Substitutions in a minibinder against a glyoxalase-like protein

The target is the glyoxalase-like domain-containing protein from Amycolatopsis sp. CA-230715.

Target sequence: MMTPNLTIDCADPVRLAEFWREALDYQAGDTPESIVDPEGCGLRLRFQQVPEPKTVKNRMHLDLTDVGGGPGVPLAERTRRVIAKAERLVAAGATVLQVLDPPGMDFYSVVLRDPEGNEFCVK

Starting binder sequence: DNYEYEKLYLLQDPDDPNQYTLAVFFRKPDGKLSLRAYEMSKDDGDKKIAELLKKGAILKKVN

All structures and binding outcomes here are computed predictions, and none has been measured in an experiment.

With the starting binder as the template, the substitution S34G is predicted to be beneficial. The serine, on the binder's third strand, only grazes target I83, and so does the glycine. Elsewhere, binder E39 gains a salt bridge to target R113. Removing the side chain may let the strand settle differently, though the local contacts give no clear explanation. This design becomes the template.

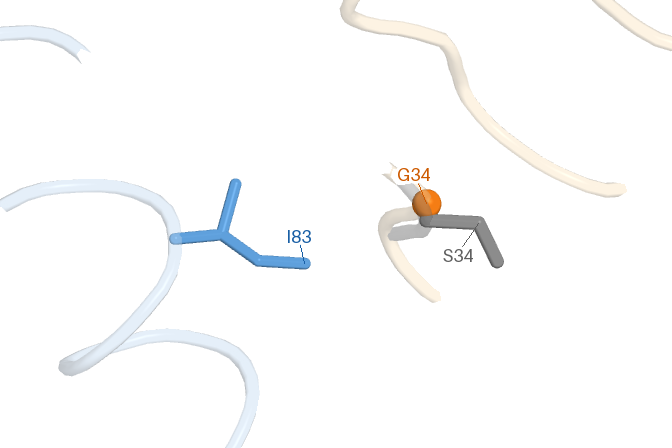
Binder S34G beside target I83, with the old side chain in gray, the new residue in orange and the target in blue. The close-ups each come from a single predicted structure, whose polar contacts are dashed; the text goes by what most predictions agree on, which may be fewer bonds.

T21N, on the second strand, leaves computed binding about the same. Both small polar side chains rest against target T95. Binder A23 gains contact with target V90, but binder P14 leaves target E116 and G117, and binder K61 loses its hydrogen bond to the backbone of target A91. These changes may offset one another, and the template is kept.

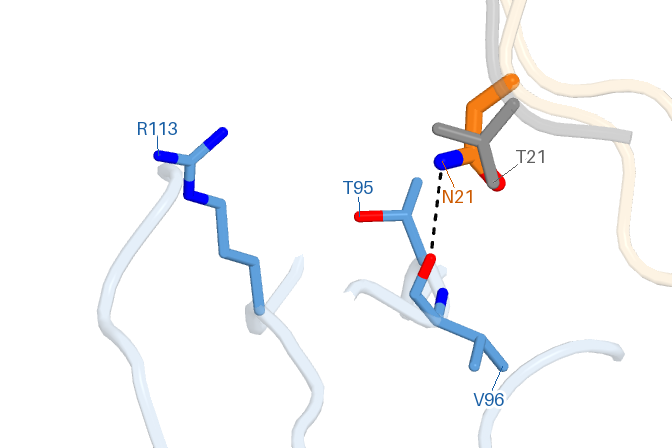
Binder T21N with target T95, V96 and R113.

L53E is predicted to be neutral. The position lies in the binder's helix, where neither leucine nor glutamate makes lasting contact with the target, which probably explains why a charge is tolerated. The salt bridge from binder E39 to target R113 disappears at no evident cost, suggesting that it contributes little. The substitution is not carried forward.

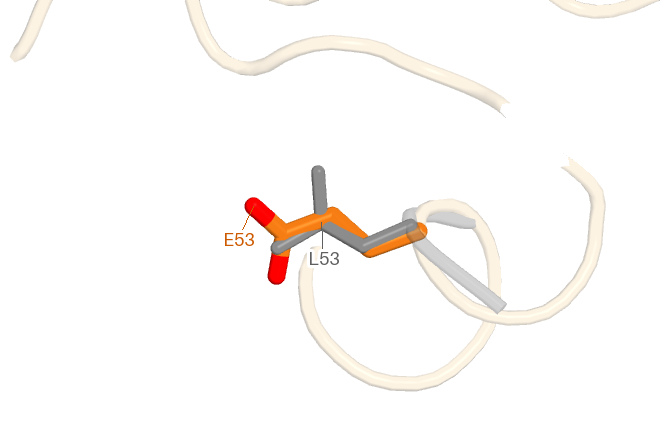
Binder L53E, with no target residue near enough to draw.

The next design combines L11V, D15L and T21N, and computed binding goes up. On the binder's first strand, the shorter V11 gives up target V90 but still meets T95. In the following loop, position 15 trades a salt bridge with target R113 for nonpolar contact with target K54 and G117. Binder N21 stays against target T95 and now also forms a hydrogen bond to the backbone of target V96, a natural pairing for an amide. Binder F25 gains contact with target V90, while binder E39 loses its salt bridge. No substitution can take sole credit, and all three enter the template.

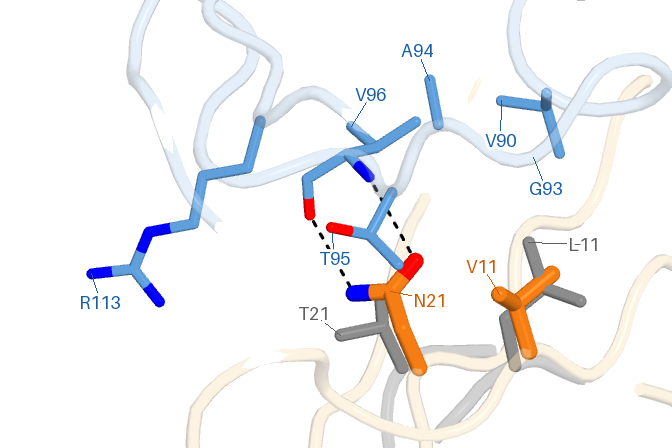
Binder L11V and T21N with target V90, G93, A94, T95, V96 and R113.

N21G ranks about level with this template. Glycine gives up both the contact with target T95 and the hydrogen bond to target V96, so neither appears indispensable. Other changes may compensate: binder D13 pairs with target R113, binder P14 reaches target P115, and the backbone of binder N63 takes over from K61 in bonding to target A91. The template retains asparagine.

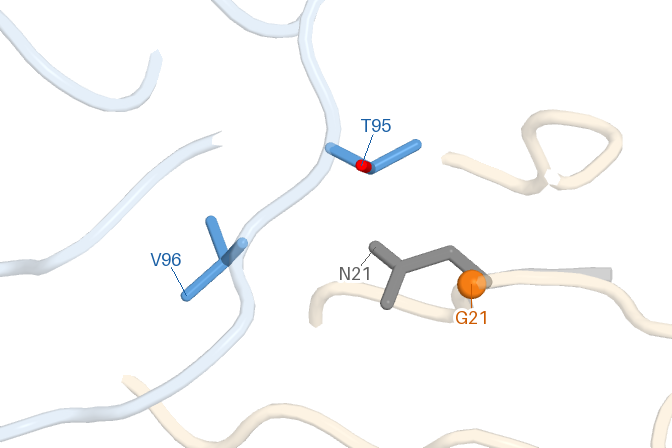
Binder N21G with target T95 and V96.

Together, L15G, A23M and K61Q are expected to hurt. On the second strand, methionine lies against target T95 and V96, where alanine only brushed V90 and V96. Both loop positions disengage, however: binder G15 lacks the contacts with target K54 and G117, and binder Q61 no longer holds target A91. The binder shifts, losing its P14 contacts and its N21 hydrogen bond. Either the added bulk or the lost loop contacts could be responsible, and the design is set aside.

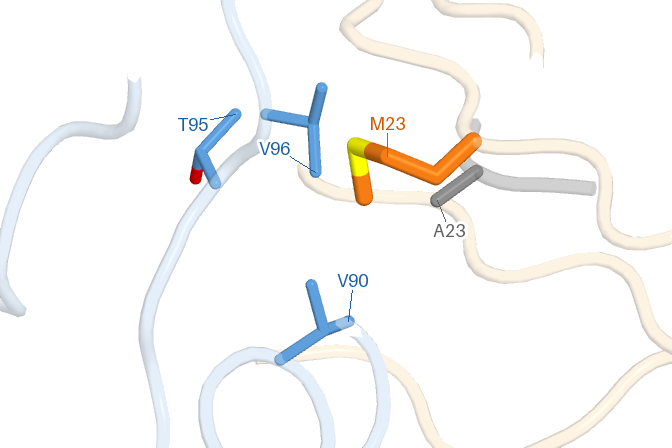
Binder A23M with target V90, T95 and V96.

With L35K, computed binding goes down sharply. In the template, this third-strand leucine nestles among target V96, V99 and V110, a hydrophobic patch on the target's strands. The lysine design cannot be placed reliably on the target, so its contacts are unknown. A likely cause is the cost of burying a charge among valines, which offer nothing to replace the water around it. Leucine stays.

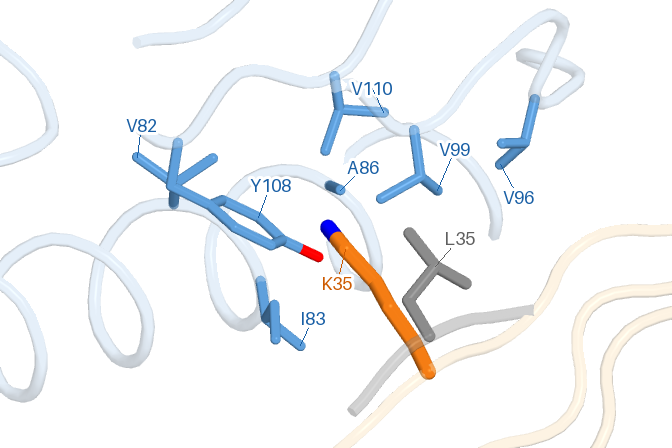
Binder L35K, laid onto the template's pose, with target V82, I83, A86, V96, V99, Y108 and V110.

The reversion N21T is computed to be unfavorable. Threonine still touches target T95 but makes no hydrogen bond to the backbone of target V96, and new contacts from binder D13 and P14 do not make up the difference. Since glycine also lacks that bond and is tolerated, the problem may be a branched side chain that takes up room without supplying it. Threonine and asparagine rank alike in the earlier template, so the preference seems to depend on the surrounding residues. Binder N21 is kept.

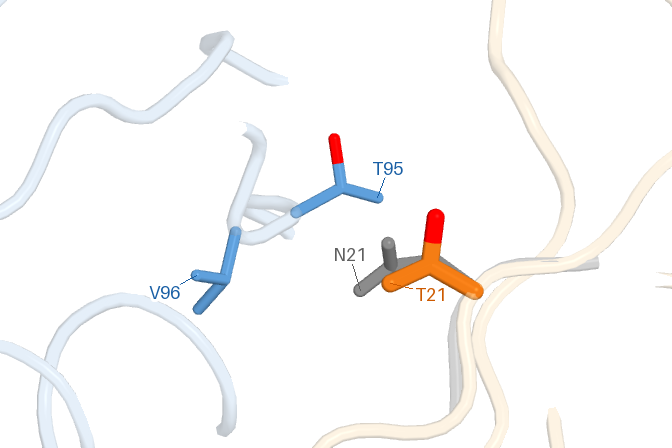
Binder N21T with target T95 and V96.

L15E makes little difference to computed binding. Where leucine leans on target K54 and G117, glutamate forms salt bridges with target K54 and R113, and nearby binder D13 also pairs with that arginine. This part of the target seems to accept either nonpolar contact or a complementary charge, as one might expect of basic side chains with long hydrocarbon stems. The template keeps leucine.

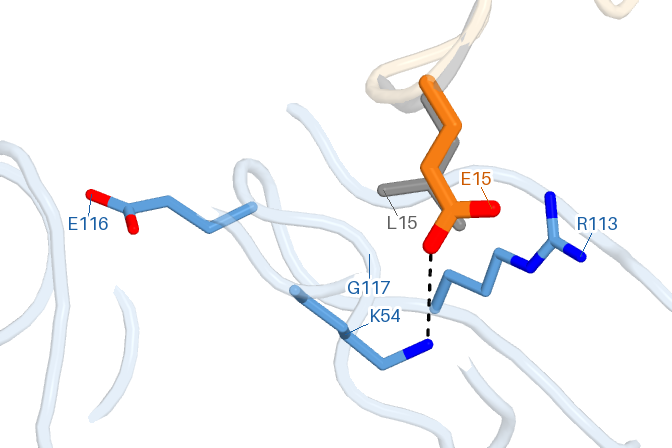
Binder L15E with target K54, R113, E116 and G117.

A design carrying Y9W, V11I and L33P ranks worse. Each new residue keeps the old one's partners: binder W9 meets target E87, V90 and A91 and still bonds to E87, binder I11 touches target T95, and binder P33 touches target R80 and I83. Yet the binder moves, taking its P14 away from target E116 and G117 and its L15 away from target K54. Larger side chains on the first strand, or a proline constraining the third, could cause this movement. None of the three is adopted.

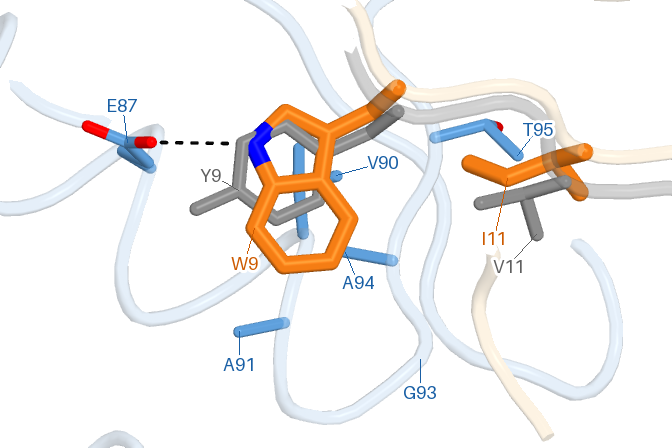
Binder Y9W and V11I with target E87, V90, A91, G93, A94 and T95.

N21L is predicted to be strongly deleterious. Leucine contacts target T95 and L97, but its side chain cannot form the hydrogen bond to target V96. Binder P14 also loses target E116, and binder K61 loses its bond to target A91. As with threonine, a branched side chain may fit poorly here, and leucine could also shield a polar backbone group without satisfying it. The template is unchanged.

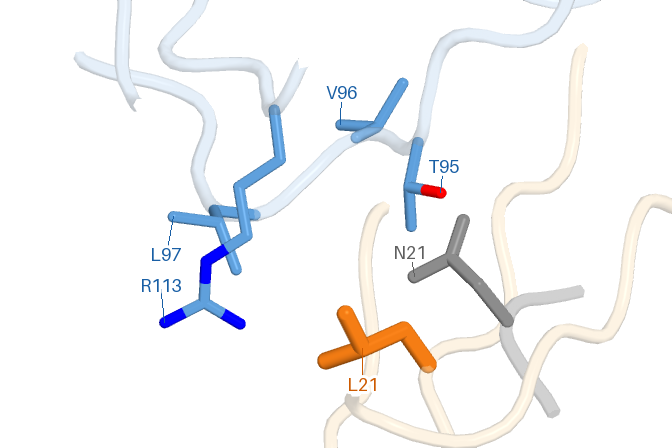
Binder N21L with target T95, V96, L97 and R113.

Y9K, on the first strand, is expected to hurt considerably. Tyrosine covers E87, V90 and A91 on the target's helix and forms a hydrogen bond with E87. Lysine retains only target V90, touching it and bonding to its backbone, and makes no salt bridge with E87 despite its charge. The helix appears to favor a broad ring with a polar group over a flexible chain, so tyrosine remains.

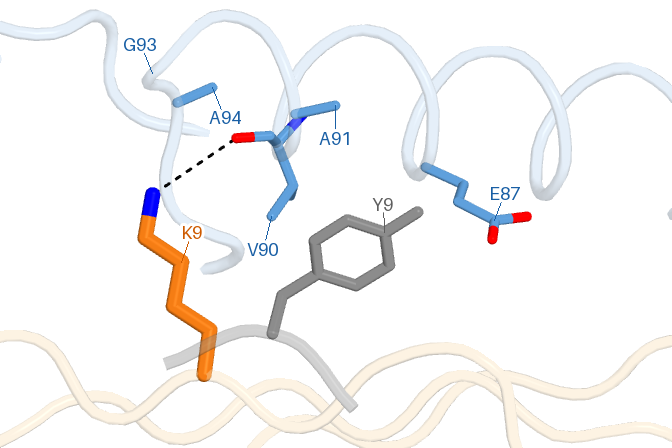
Binder Y9K with target E87, V90, A91, G93 and A94.

K7S, on the same strand, is computed to be favorable. Lysine lies along target E87 and forms a salt bridge with it, whereas serine makes a hydrogen bond to the same residue. Binder F25 loses contact with target V90. The contacts alone do not explain the gain, but a short hydroxyl side chain may engage the glutamate with less crowding and less loss of flexibility. K7S joins the template.

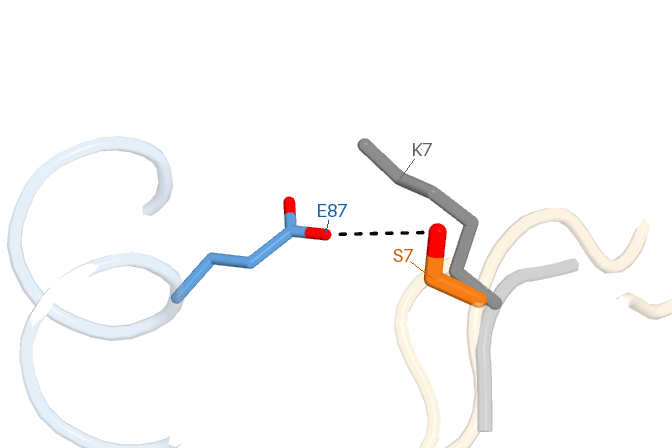
Binder K7S with target E87.

Restoring three starting residues through L15D, N21T and G34S sends computed binding far down. Binder D15 recovers its salt bridge to target R113 at the expense of contact with K54 and G117, and binder T21 lacks the hydrogen bond to target V96. Binder S34 only skims target I83, as glycine does, but its neighbor L33 loses target R80. N21T is unfavorable alone in the preceding template and probably contributes, though the share of each reversion is unknown. The template stands.

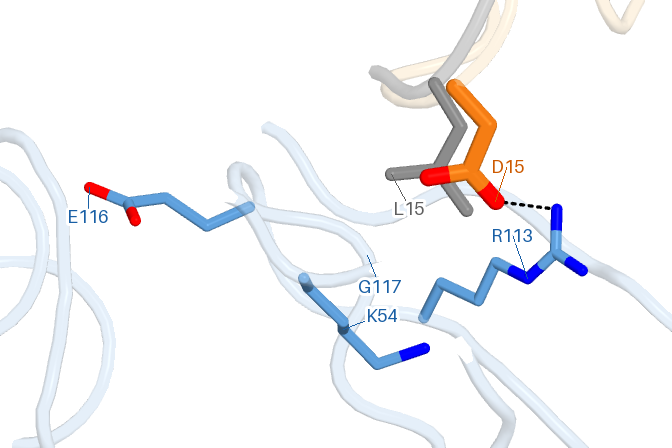
Binder L15D with target K54, R113, E116 and G117.

F25Q ranks much worse. The phenylalanine projects from the second strand onto I83, A86 and E87 of the target's helix. With glutamine, no dependable arrangement of the complex emerges. A polar amide is presumably a poor replacement for an aromatic ring over this largely nonpolar surface, and phenylalanine is retained.

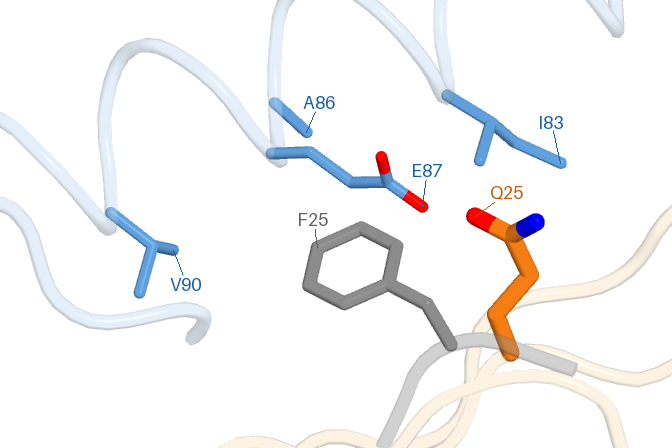
Binder F25Q with target I83, A86, E87 and V90.

Computed binding goes down with P14D. In the binder's loop, proline sits against target E116 and G117, while aspartate makes no persistent contact. Binder L15 also lets go of target K54 and G117, and a new contact between binder V62 and target G93 does not compensate. Proline's rigid ring may hold the loop in shape, and the acidic target E116 may also repel aspartate. Proline stays in the template.

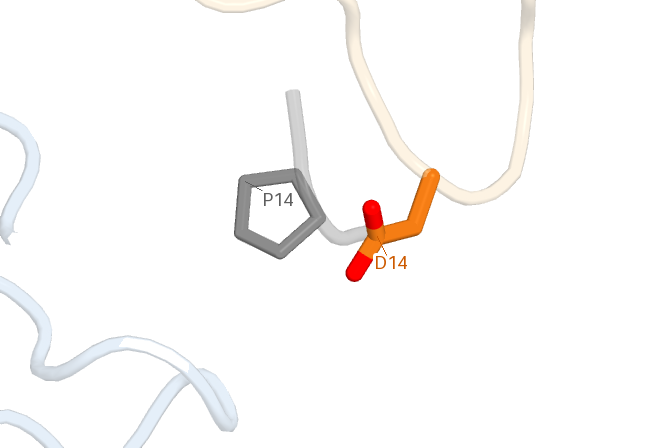
Binder P14D, with the old binder laid onto the new pose and no target residue near enough to draw.

The combination of V11F, N21T and L35M is computed to be highly unfavorable. Binder F11 reaches target V90 and A94 as well as T95, and binder M35 adds target A86 to leucine's partners I83, V96, V99 and V110. Binder T21, meanwhile, loses target T95 and the backbone hydrogen bond, keeping only faint contact with target V96. The cause cannot be assigned to one substitution, but wider hydrophobic contact evidently does not ensure a better prediction. The design is dropped.

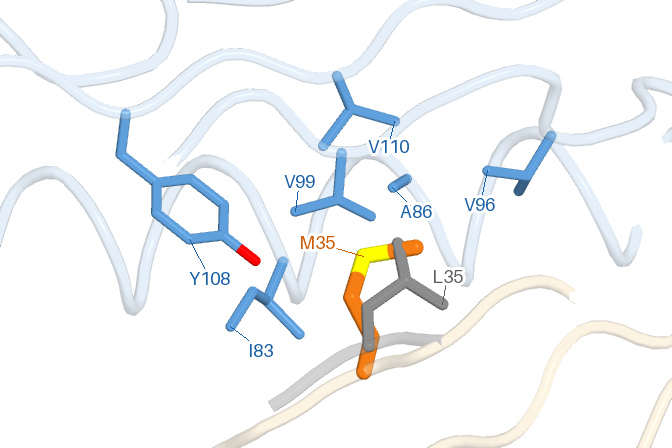
Binder L35M with target I83, A86, V96, V99, Y108 and V110.

Q12L, P14A and N21Q together are predicted to be deleterious. Binder position 12, on the first strand, loses a marginal contact with target T95. Binder Q21 forms a hydrogen bond to target T95 in place of the one to V96. Binder A14 leaves target E116 and G117, and binder L15 detaches too. The resemblance to P14D suggests that losing proline unsettles the loop, although this design does not isolate that effect. These substitutions are not kept.

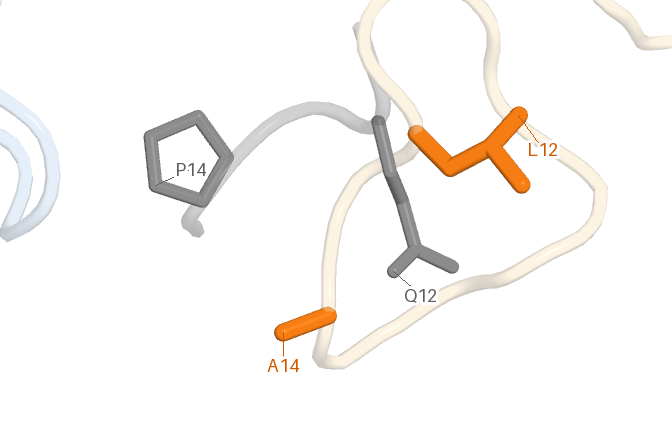
Binder P14A and Q12L, with the old binder laid onto the new pose and no target residue near enough to draw.

The best design overall carries K7S, L11V, D15L, T21N and S34G. It ranks far better than the starting binder, and its interface is predicted with confidence.

Final binder sequence: DNYEYESLYLVQDPLDPNQYNLAVFFRKPDGKLGLRAYEMSKDDGDKKIAELLKKGAILKKVN

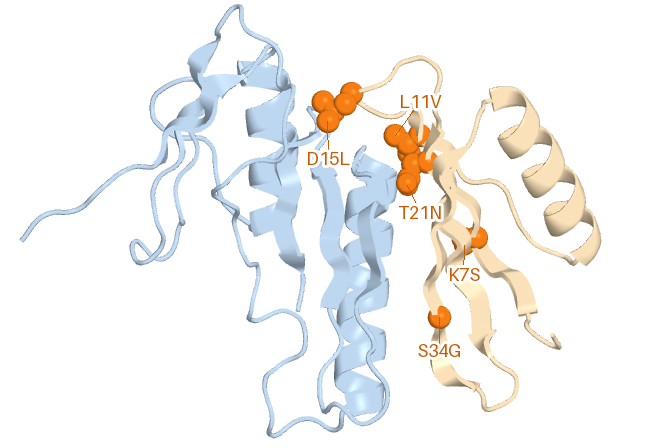
The whole final complex, with the target in pale blue, the binder in pale orange and the side chains that differ from the start as orange spheres.

For this target, the predictions favor a binder sheet that lays nonpolar side chains across a helix and the adjacent strands. Binder Y9, F25 and L35 appear to carry the interface. Position 9 suits a tyrosine that covers target V90 and A91 while bonding to E87, position 25 an aromatic ring against target I83 and A86, and position 35 a leucine among target V96, V99 and V110. Binder V11, L33 and A37 supply further nonpolar contact.

Around this core, the predictions favor compact residues on the binder: serine at 7 facing target E87, glycine at 34, and asparagine at 21 bonding to the backbone of target V96, with glycine also tolerated there. The binder's loop fares best with proline at 14 against target E116 and G117, followed by either leucine or glutamate at 15 beside target K54.

The changes to avoid, according to the predictions, are lysine at binder position 9 or 35, glutamine at 25, leucine or threonine at 21, and loss of the proline at 14. Added bulk on the contacting face of the sheet also calls for caution, although that evidence comes mostly from combined substitutions.